Changing a nanobody against ErpA

ErpA is a bacterial iron-sulfur cluster insertion protein. The site considered here lies largely on its beta strands, with loops and helical residues alongside.

Target sequence: MGVTLTEKAAGEVKKIITDQSLPEGTVLRVGVQGGGCSGFSYSLNFDTDTSDKDRVVEVHGVKMAVEKKFDPYLDGTVLDFYDGLEKRGFVFNNPNVAKSCGCGSSFQV

Starting nanobody: EVQLVESGGGLVKPGGSLRLSCAASGFSLDRFSLAWFRQAPGKEREFVSKIDALVQPTYADSVKGRFTISRDNAKNSLYLQMNSLRAEDTAVYYCARVRNKYEDGPDIWGQGTLVTVSS

Modelled complex:
Amino acid sequence: MGVTLTEKAAGEVKKIITDQSLPEGTVLRVGVQGGGCSGFSYSLNFDTDTSDKDRVVEVHGVKMAVEKKFDPYLDGTVLDFYDGLEKRGFVFNNPNVAKSCGCGSSFQV
Amino acid sequence: EVQLVESGGGLVKPGGSLRLSCAASGFSLDRFSLAWFRQAPGKEREFVSKIDALVQPTYADSVKGRFTISRDNAKNSLYLQMNSLRAEDTAVYYCARVRNKYEDGPDIWGQGTLVTVSS
């Protein structure tokens, strides 16, 4: 289970890593933080280290780190990328969500 | 030395607009989440908005549609555009650096900038 990403999202992540000249070993860190319009928000950051508190997977050539404590919130989540004329950004498709905020970056379980 | 310094606070009438700035020094913004929090007199500090390294913002319900968070990595600065201000937006606003791992929450805070919305 865990968190995964689409080929499109992975391509965008790799492009950003290259464009920003991020260090070798950079991982995509996906997390959950309290707050936002629905009580929780996603975090999406780069990092260079992991620990035994993390679940680390590689999907489409992108190394991802997710803290194990977030499994109840994020299991089955697919990170996608939307690239349209009016909106461009990462989108979380999370089957655990009872309600999502219109902003797309918050959820309630 | 690692610092966050807020500016742009002041007195504004209801319905008005204000733009807050937060200059970072001693570190690069591009690997961190950054956030705005606020604290009204007699209340706990509350979340306002957060922007991640991948420029994907979130907002508290109370400010959604009125506030816009942004960053300029070249200027190493974070911004909060506040429109349609209301009396309940009166608070000290803090910018913060958020590490988003293991022990969540902000690890660096600015000094705060006061926003007063009053007739």

Residues are numbered sequentially along each chain, not by an antibody scheme. Every structure is a computed model, and every effect on binding is predicted from such models rather than measured. Each round alters the working design, the best so far, and only improvements are carried forward.

Q: The binder's Lys101, in CDR3, forms salt bridges with ErpA's Asp47 and Asp49 but lies against its positively charged Arg29. Would you expect K101W to help engagement?

A: No, it should hinder engagement. The variant cannot be placed reliably, but losing the attraction to the aspartates probably outweighs any relief from repulsion.

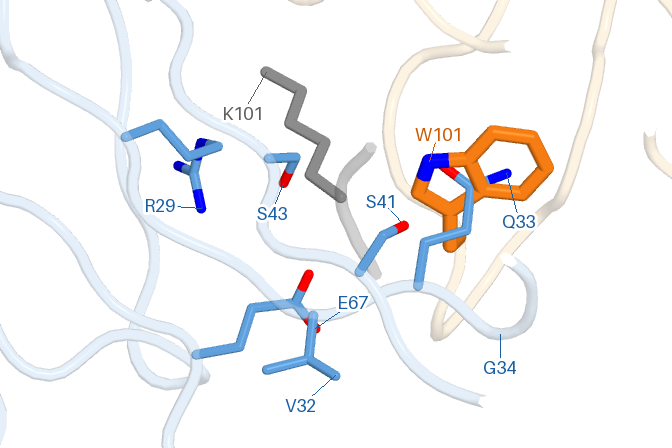
K101W is laid onto the earlier design's pose, with the old side chain gray, the new one orange, and target residues including Arg29 and Glu67 blue. Dashes in these pictures mark polar contacts in a single prediction; the text counts only contacts that most of the models share.

Q: The binder's Phe32 grazes ErpA's Asn45, while binder Asp52 rests on target Ser43 and Leu44, hydrogen-bonding to the latter's backbone. Would F32P with D52N be expected to weaken binding?

A: Yes, weaker binding is predicted. No dependable pose emerges. Proline may distort CDR1, or the aspartate's charge may matter.

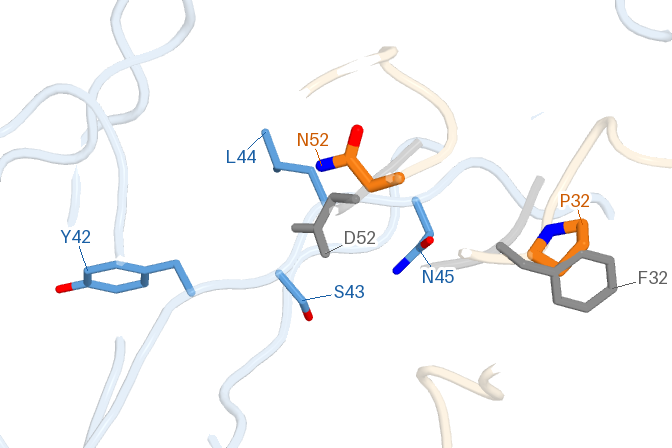
D52N and F32P appear with target Ser43, Leu44 and Asn45.

Q: In CDR2, Lys50 brushes ErpA's Gln33 and Ser41 through Ser43, while binder Ala53 packs against target Asn45 and bonds to it through its own backbone. Does K50R with A53F gain predicted affinity?

A: No, predicted affinity is about the same, so neither is kept. The arginine hydrogen-bonds to target Gln33 and the phenylalanine meets target Gln20 and Phe46, but binder Leu54 loses target Ile16, perhaps offsetting these gains.

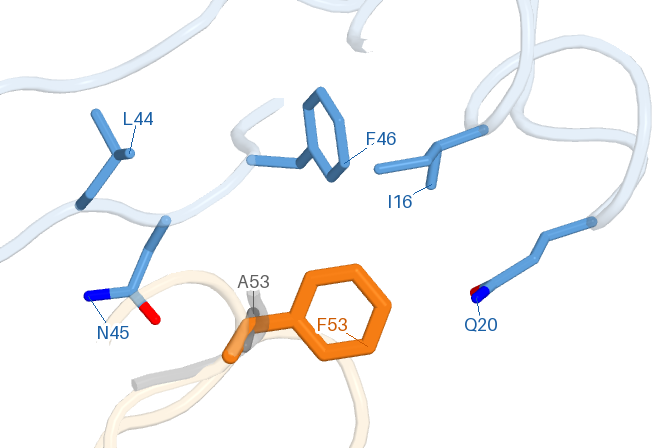
A53F appears with target Ile16, Gln20 and Phe46.

Q: The binder's Gln56, in CDR2, leans on ErpA's Phe90. Does Q56N favour or disfavour binding?

A: It is predicted to do neither, and glutamine stays. The variant's placement is too uncertain to explain why.

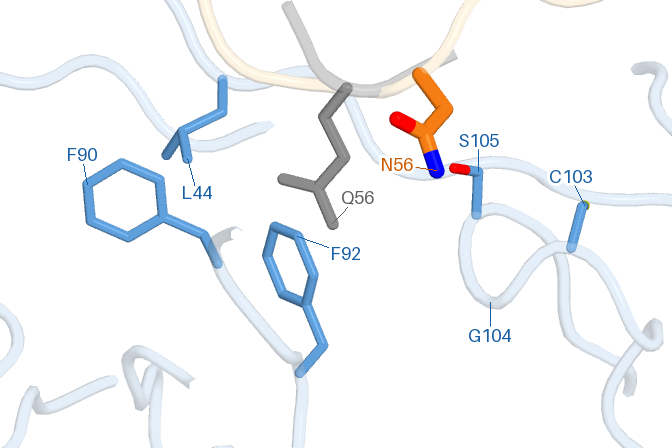
Q56N appears with target Leu44, Phe90 and Phe92.

Q: The binder's Ser33 hydrogen-bonds to ErpA's Asn45 through side chain and backbone, while binder Lys50 only skims the strands. Would you expect S33A with K50W to help?

A: No, the pair should hinder engagement. Without a trustworthy pose, the missing hydroxyl and the bulky tryptophan are both plausible causes.

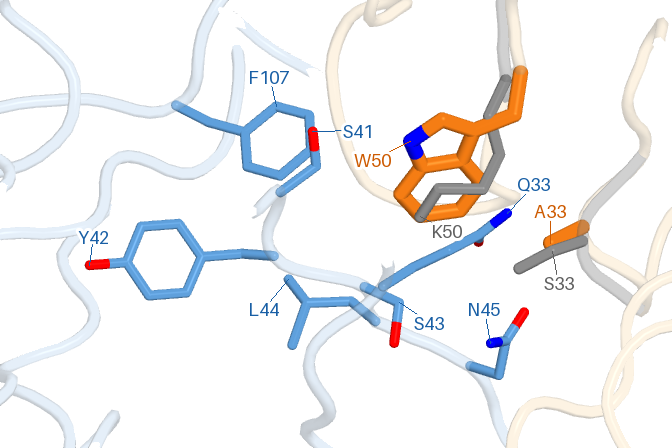
K50W and S33A appear with target Gln33, Ser43 and Asn45.

Q: The binder's Leu54, in CDR2, nestles among ErpA's Ile16, Leu44, Phe46 and Phe90. Would the L54F variant be expected to bind less well than the working design?

A: Yes, weaker binding is expected. The geometry is unresolved, but a rigid ring may fit this hydrophobic pocket less well than leucine.

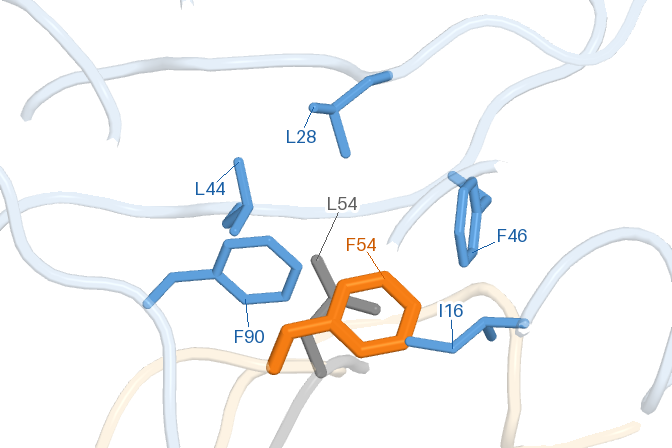
L54F appears with target Ile16, Leu44, Phe46 and Phe90.

Q: The binder's Val98, in CDR3, hardly reaches ErpA's Gln33. Is V98Y predicted to be a gain-of-affinity change?

A: Yes, predicted affinity improves greatly, and V98Y enters the working design. Tyrosine lies against target Gln33 and hydrogen-bonds to the backbone of target Gly34. Binder Ser33 and Lys50 gain hydrogen bonds to target Gln33 and Ser41 respectively, and binder Arg31 trades its bond to target Thr48 for a salt bridge with Asp47. The larger residue may help seat the whole interface.

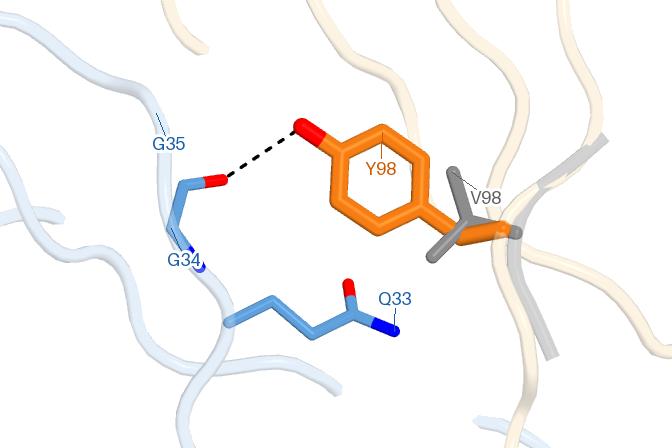
V98Y appears with target Gln33, Gly34 and Gly35.

Q: The binder's Tyr102, in CDR3, hydrogen-bonds to ErpA's Ser51 and Asp54 and packs against its Lys53, Asp54 and Glu67. The tyrosine's backbone bonds to target Glu67 and Lys69. Does Y102F favour or disfavour binding?

A: It strongly disfavours predicted binding. No reliable pose results, but only the hydroxyl is removed, suggesting that its hydrogen bonds anchor the loop.

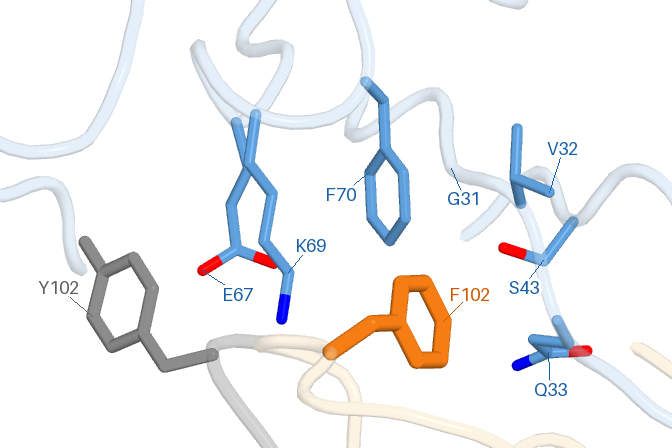
Y102F appears with target Glu67, Lys69 and Phe70.

Q: The binder's Arg31 touches ErpA's Phe46 and pairs with its Asp47, while binder Lys101 pairs with target Asp47 and Asp49. Would you expect R31Y with K101S to help?

A: No, this should hinder engagement severely. The variant has no clear placement. Removing positive charge beside an acidic patch is the likely cost, though this round cannot divide the blame.

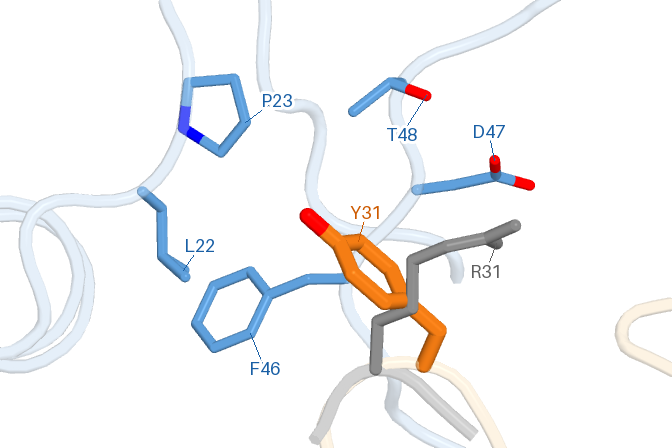
R31Y appears with target Leu22, Phe46 and Asp47.

Q: The binder's Asp30, in CDR1, just grazes ErpA's Gln20. Would D30S be expected to weaken binding?

A: No, better binding is predicted, and D30S is kept. Serine's own contact is equally faint, but binder Arg31 gains a hydrogen bond to the backbone of target Phe46, and binder Asn100 meets target Asp47. Shedding negative charge near an acidic surface may help.

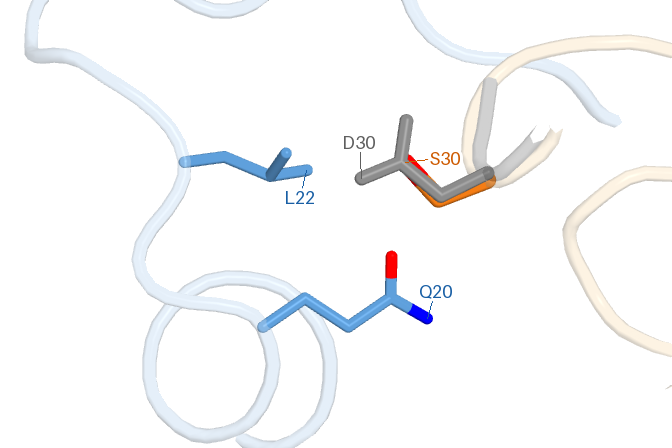
D30S appears with target Gln20 and Leu22.

Q: The binder's Ser33 now hydrogen-bonds to ErpA's Gln33 and Asn45. Is S33N predicted to be a gain-of-affinity change?

A: No, it reduces predicted affinity. Asparagine bonds instead to target Ser43 and the Leu44 backbone, the pose shifts, and the binder's framework Phe47 leaves target Gly35 and Gly36. Serine's short polar side chain seems to suit the spacing better.

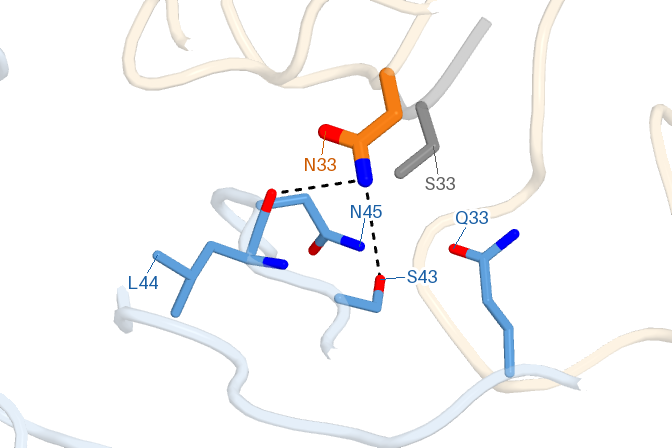
S33N appears with target Gln33, Ser43, Leu44 and Asn45.

Q: The binder's Tyr98 rests on ErpA's Gln33 and bonds to its Gly34 backbone. Does Y98L favour or disfavour binding?

A: It is predicted to do neither, so tyrosine stays. Leucine loses the hydrogen bond and scarcely meets target Gln33, so those contacts alone cannot explain tyrosine's advantage over valine. Greater length, or the absence of valine's branching beside the backbone, may be what counts.

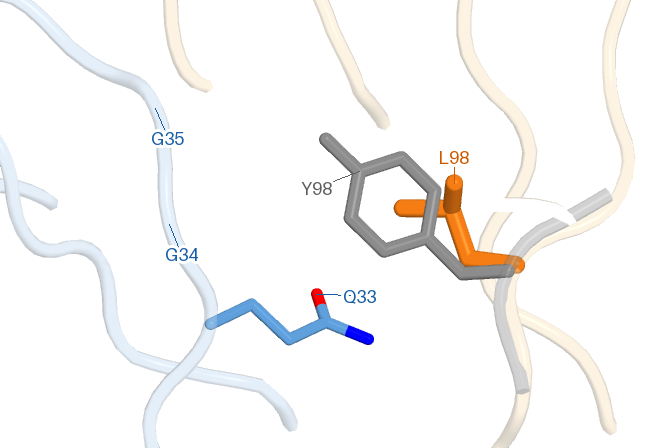
Y98L appears with target Gln33, Gly34 and Gly35.

Q: The binder's Tyr102 still reaches ErpA's Ser51, Lys53 and Asp54. Would you expect Y102S to help?

A: No, it should greatly hinder engagement. Serine bonds to the backbone of target Val32 instead, and binder Asp104 loses target Gln33 and Gly34. The hydroxyl apparently needs the ring to carry it to its partners.

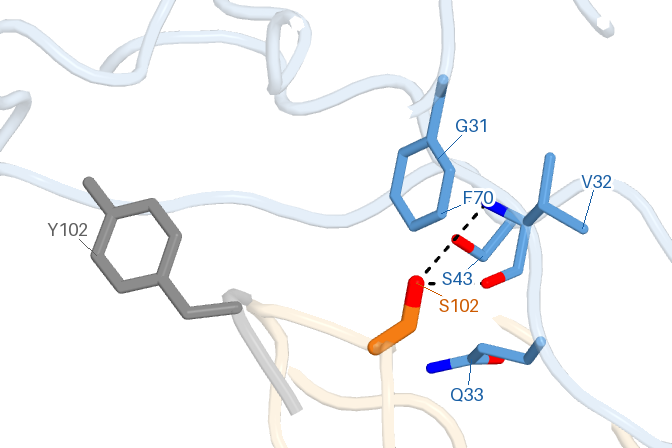
Y102S appears with target Val32 and Gln33, with the old binder laid onto the new pose.

Q: The binder's Lys101 still bridges ErpA's Asp47 and Asp49. Would K101S alone be expected to weaken binding?

A: Yes, much weaker binding is predicted. Serine merely brushes target Glu67, and the salt bridges vanish. As with tryptophan, lost charge is the likely cause, and it could suffice to explain the earlier result with R31Y.

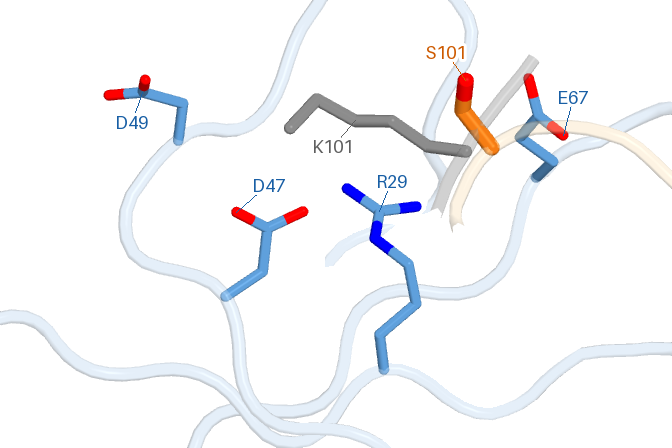
K101S appears with target Arg29, Asp47, Asp49 and Glu67.

Q: The binder's Arg31 bonds to ErpA's Phe46 backbone and pairs with its Asp47, while binder Pro57, in CDR2, skims target Ser105. Does R31Y with P57M gain predicted affinity?

A: Yes, predicted affinity improves, and both join the working design. Tyrosine keeps the backbone pairing and spreads over target Leu22, Phe46, Asp47 and Thr48, while binder Ser30 gains a bond to target Gln20. Methionine makes no lasting contact, and neighbouring binder Thr58 and Tyr59 lose some of theirs. Tyrosine's packing is a plausible reason, but neither change is tested alone.

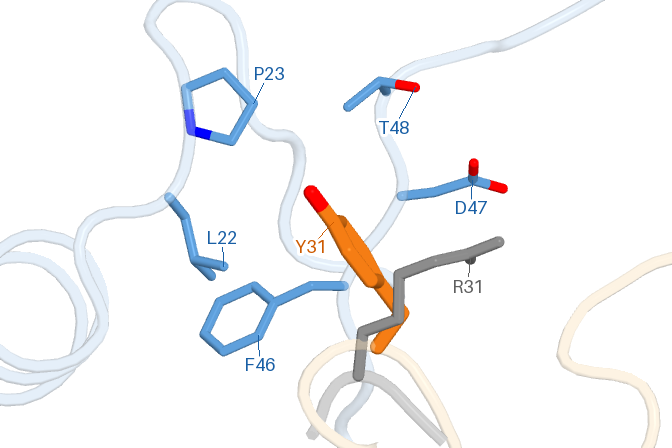
R31Y appears with target Leu22, Phe46, Asp47 and Thr48.

Q: The binder's Leu54 fills the hydrophobic pocket, now touching target Leu28 too, and binder Tyr102 holds target Ser51 and Asp54. Does L54V with Y102H favour or disfavour binding?

A: The pair strongly disfavours predicted binding. Valine stays in the pocket but misses target Leu28, while histidine settles against target Gly31, Val32, Gln33 and Phe70. Either shorter side chain could be responsible.

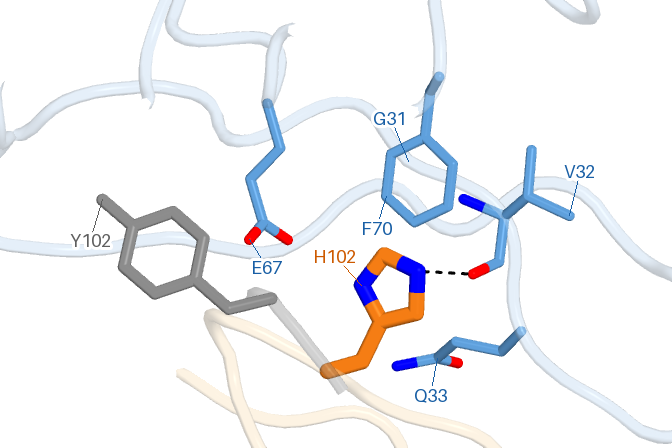
Y102H appears with target Val32, Gln33 and Phe70, with the old binder laid onto the new pose.

Q: The binder's Asn100, in CDR3, hydrogen-bonds to ErpA's Phe46 backbone. Would you expect N100R to help?

A: No, it should hinder engagement severely. Arginine gains a salt bridge with target Asp47 but gives up the backbone bond, and binder Tyr31, Ser33 and Gln56 lose contacts. Its length probably disturbs the surrounding fit.

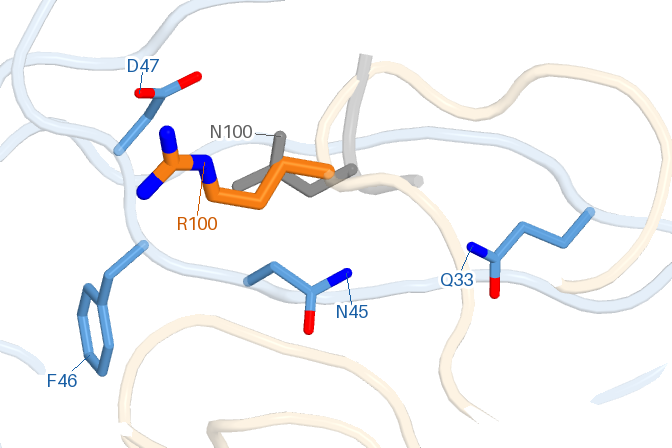
N100R appears with target Asn45, Phe46 and Asp47.

Q: The binder's Ala53 sits against ErpA's Asn45 and Phe46, its backbone bonded to target Leu44 and Asn45. Would the A53L variant be expected to bind less well than the working design?

A: Yes, far weaker binding is expected, and no convincing pose emerges. Leucine's shape may upset the backbone pairing, but size alone is no explanation, since phenylalanine is tolerated alongside K50R in an earlier design.

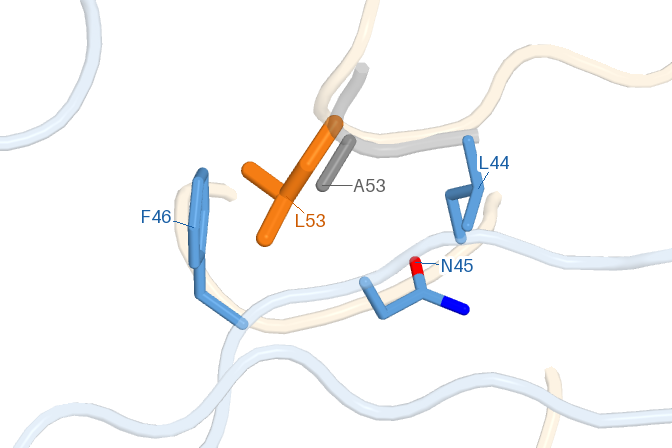
A53L appears with target Leu44, Asn45 and Phe46.

Q: The binder's Tyr31 covers ErpA's Leu22 and Phe46 through Thr48, while binder Phe32 grazes target Asn45. Does Y31F with F32P gain predicted affinity?

A: No, predicted affinity falls sharply. Both positions keep their contacts, though binder Asn73 and Arg99 lose hydrogen bonds to target Gln20 and Gln33 respectively. The local contacts do not explain so large a fall. Proline may strain CDR1, but it is never tested alone.

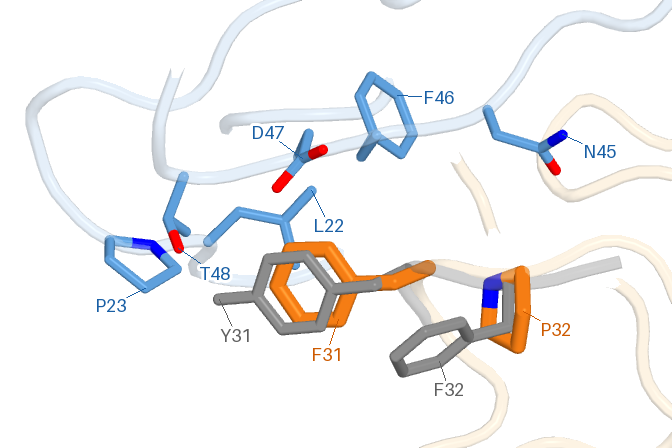
Y31F and F32P appear with target Leu22, Asn45 and Phe46.

The best design overall carries D30S, R31Y, P57M and V98Y, and is predicted to bind far better than the start.

Final sequence: EVQLVESGGGLVKPGGSLRLSCAASGFSLSYFSLAWFRQAPGKEREFVSKIDALVQMTYADSVKGRFTISRDNAKNSLYLQMNSLRAEDTAVYYCARYRNKYEDGPDIWGQGTLVTVSS

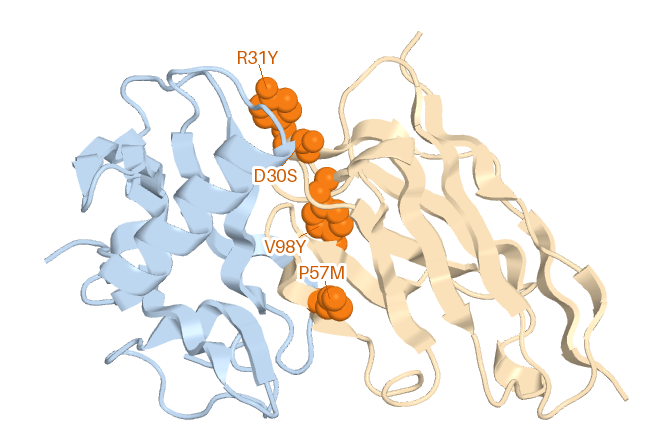
The whole final complex shows ErpA in pale blue and the binder in pale orange, with side chains that differ from the start as orange spheres.

What, then, does ErpA want from a binder? In CDR3, the predictions favour a positive Lys101 facing the target's Asp47 and Asp49, and Tyr102, with both ring and hydroxyl, reaching the target's Ser51 and Asp54. They prefer asparagine to arginine at binder position 100, and tyrosine or leucine to valine at 98.

Along the target strand from Leu44 to Phe46, they favour backbone pairing by binder Ala53, a small polar Ser33 on the binder, and its Leu54 in the hydrophobic pocket. Serine is preferred to aspartate at binder position 30, and binder Tyr31 is favoured together with Met57.

The predictions argue against removing the charge at binder position 101, trimming the tyrosine at 102, or placing phenylalanine at 54 or leucine at 53, and more tentatively against proline at 32. They give little reason to pursue a new salt bridge or hydrogen bond that unsettles the contacts around it.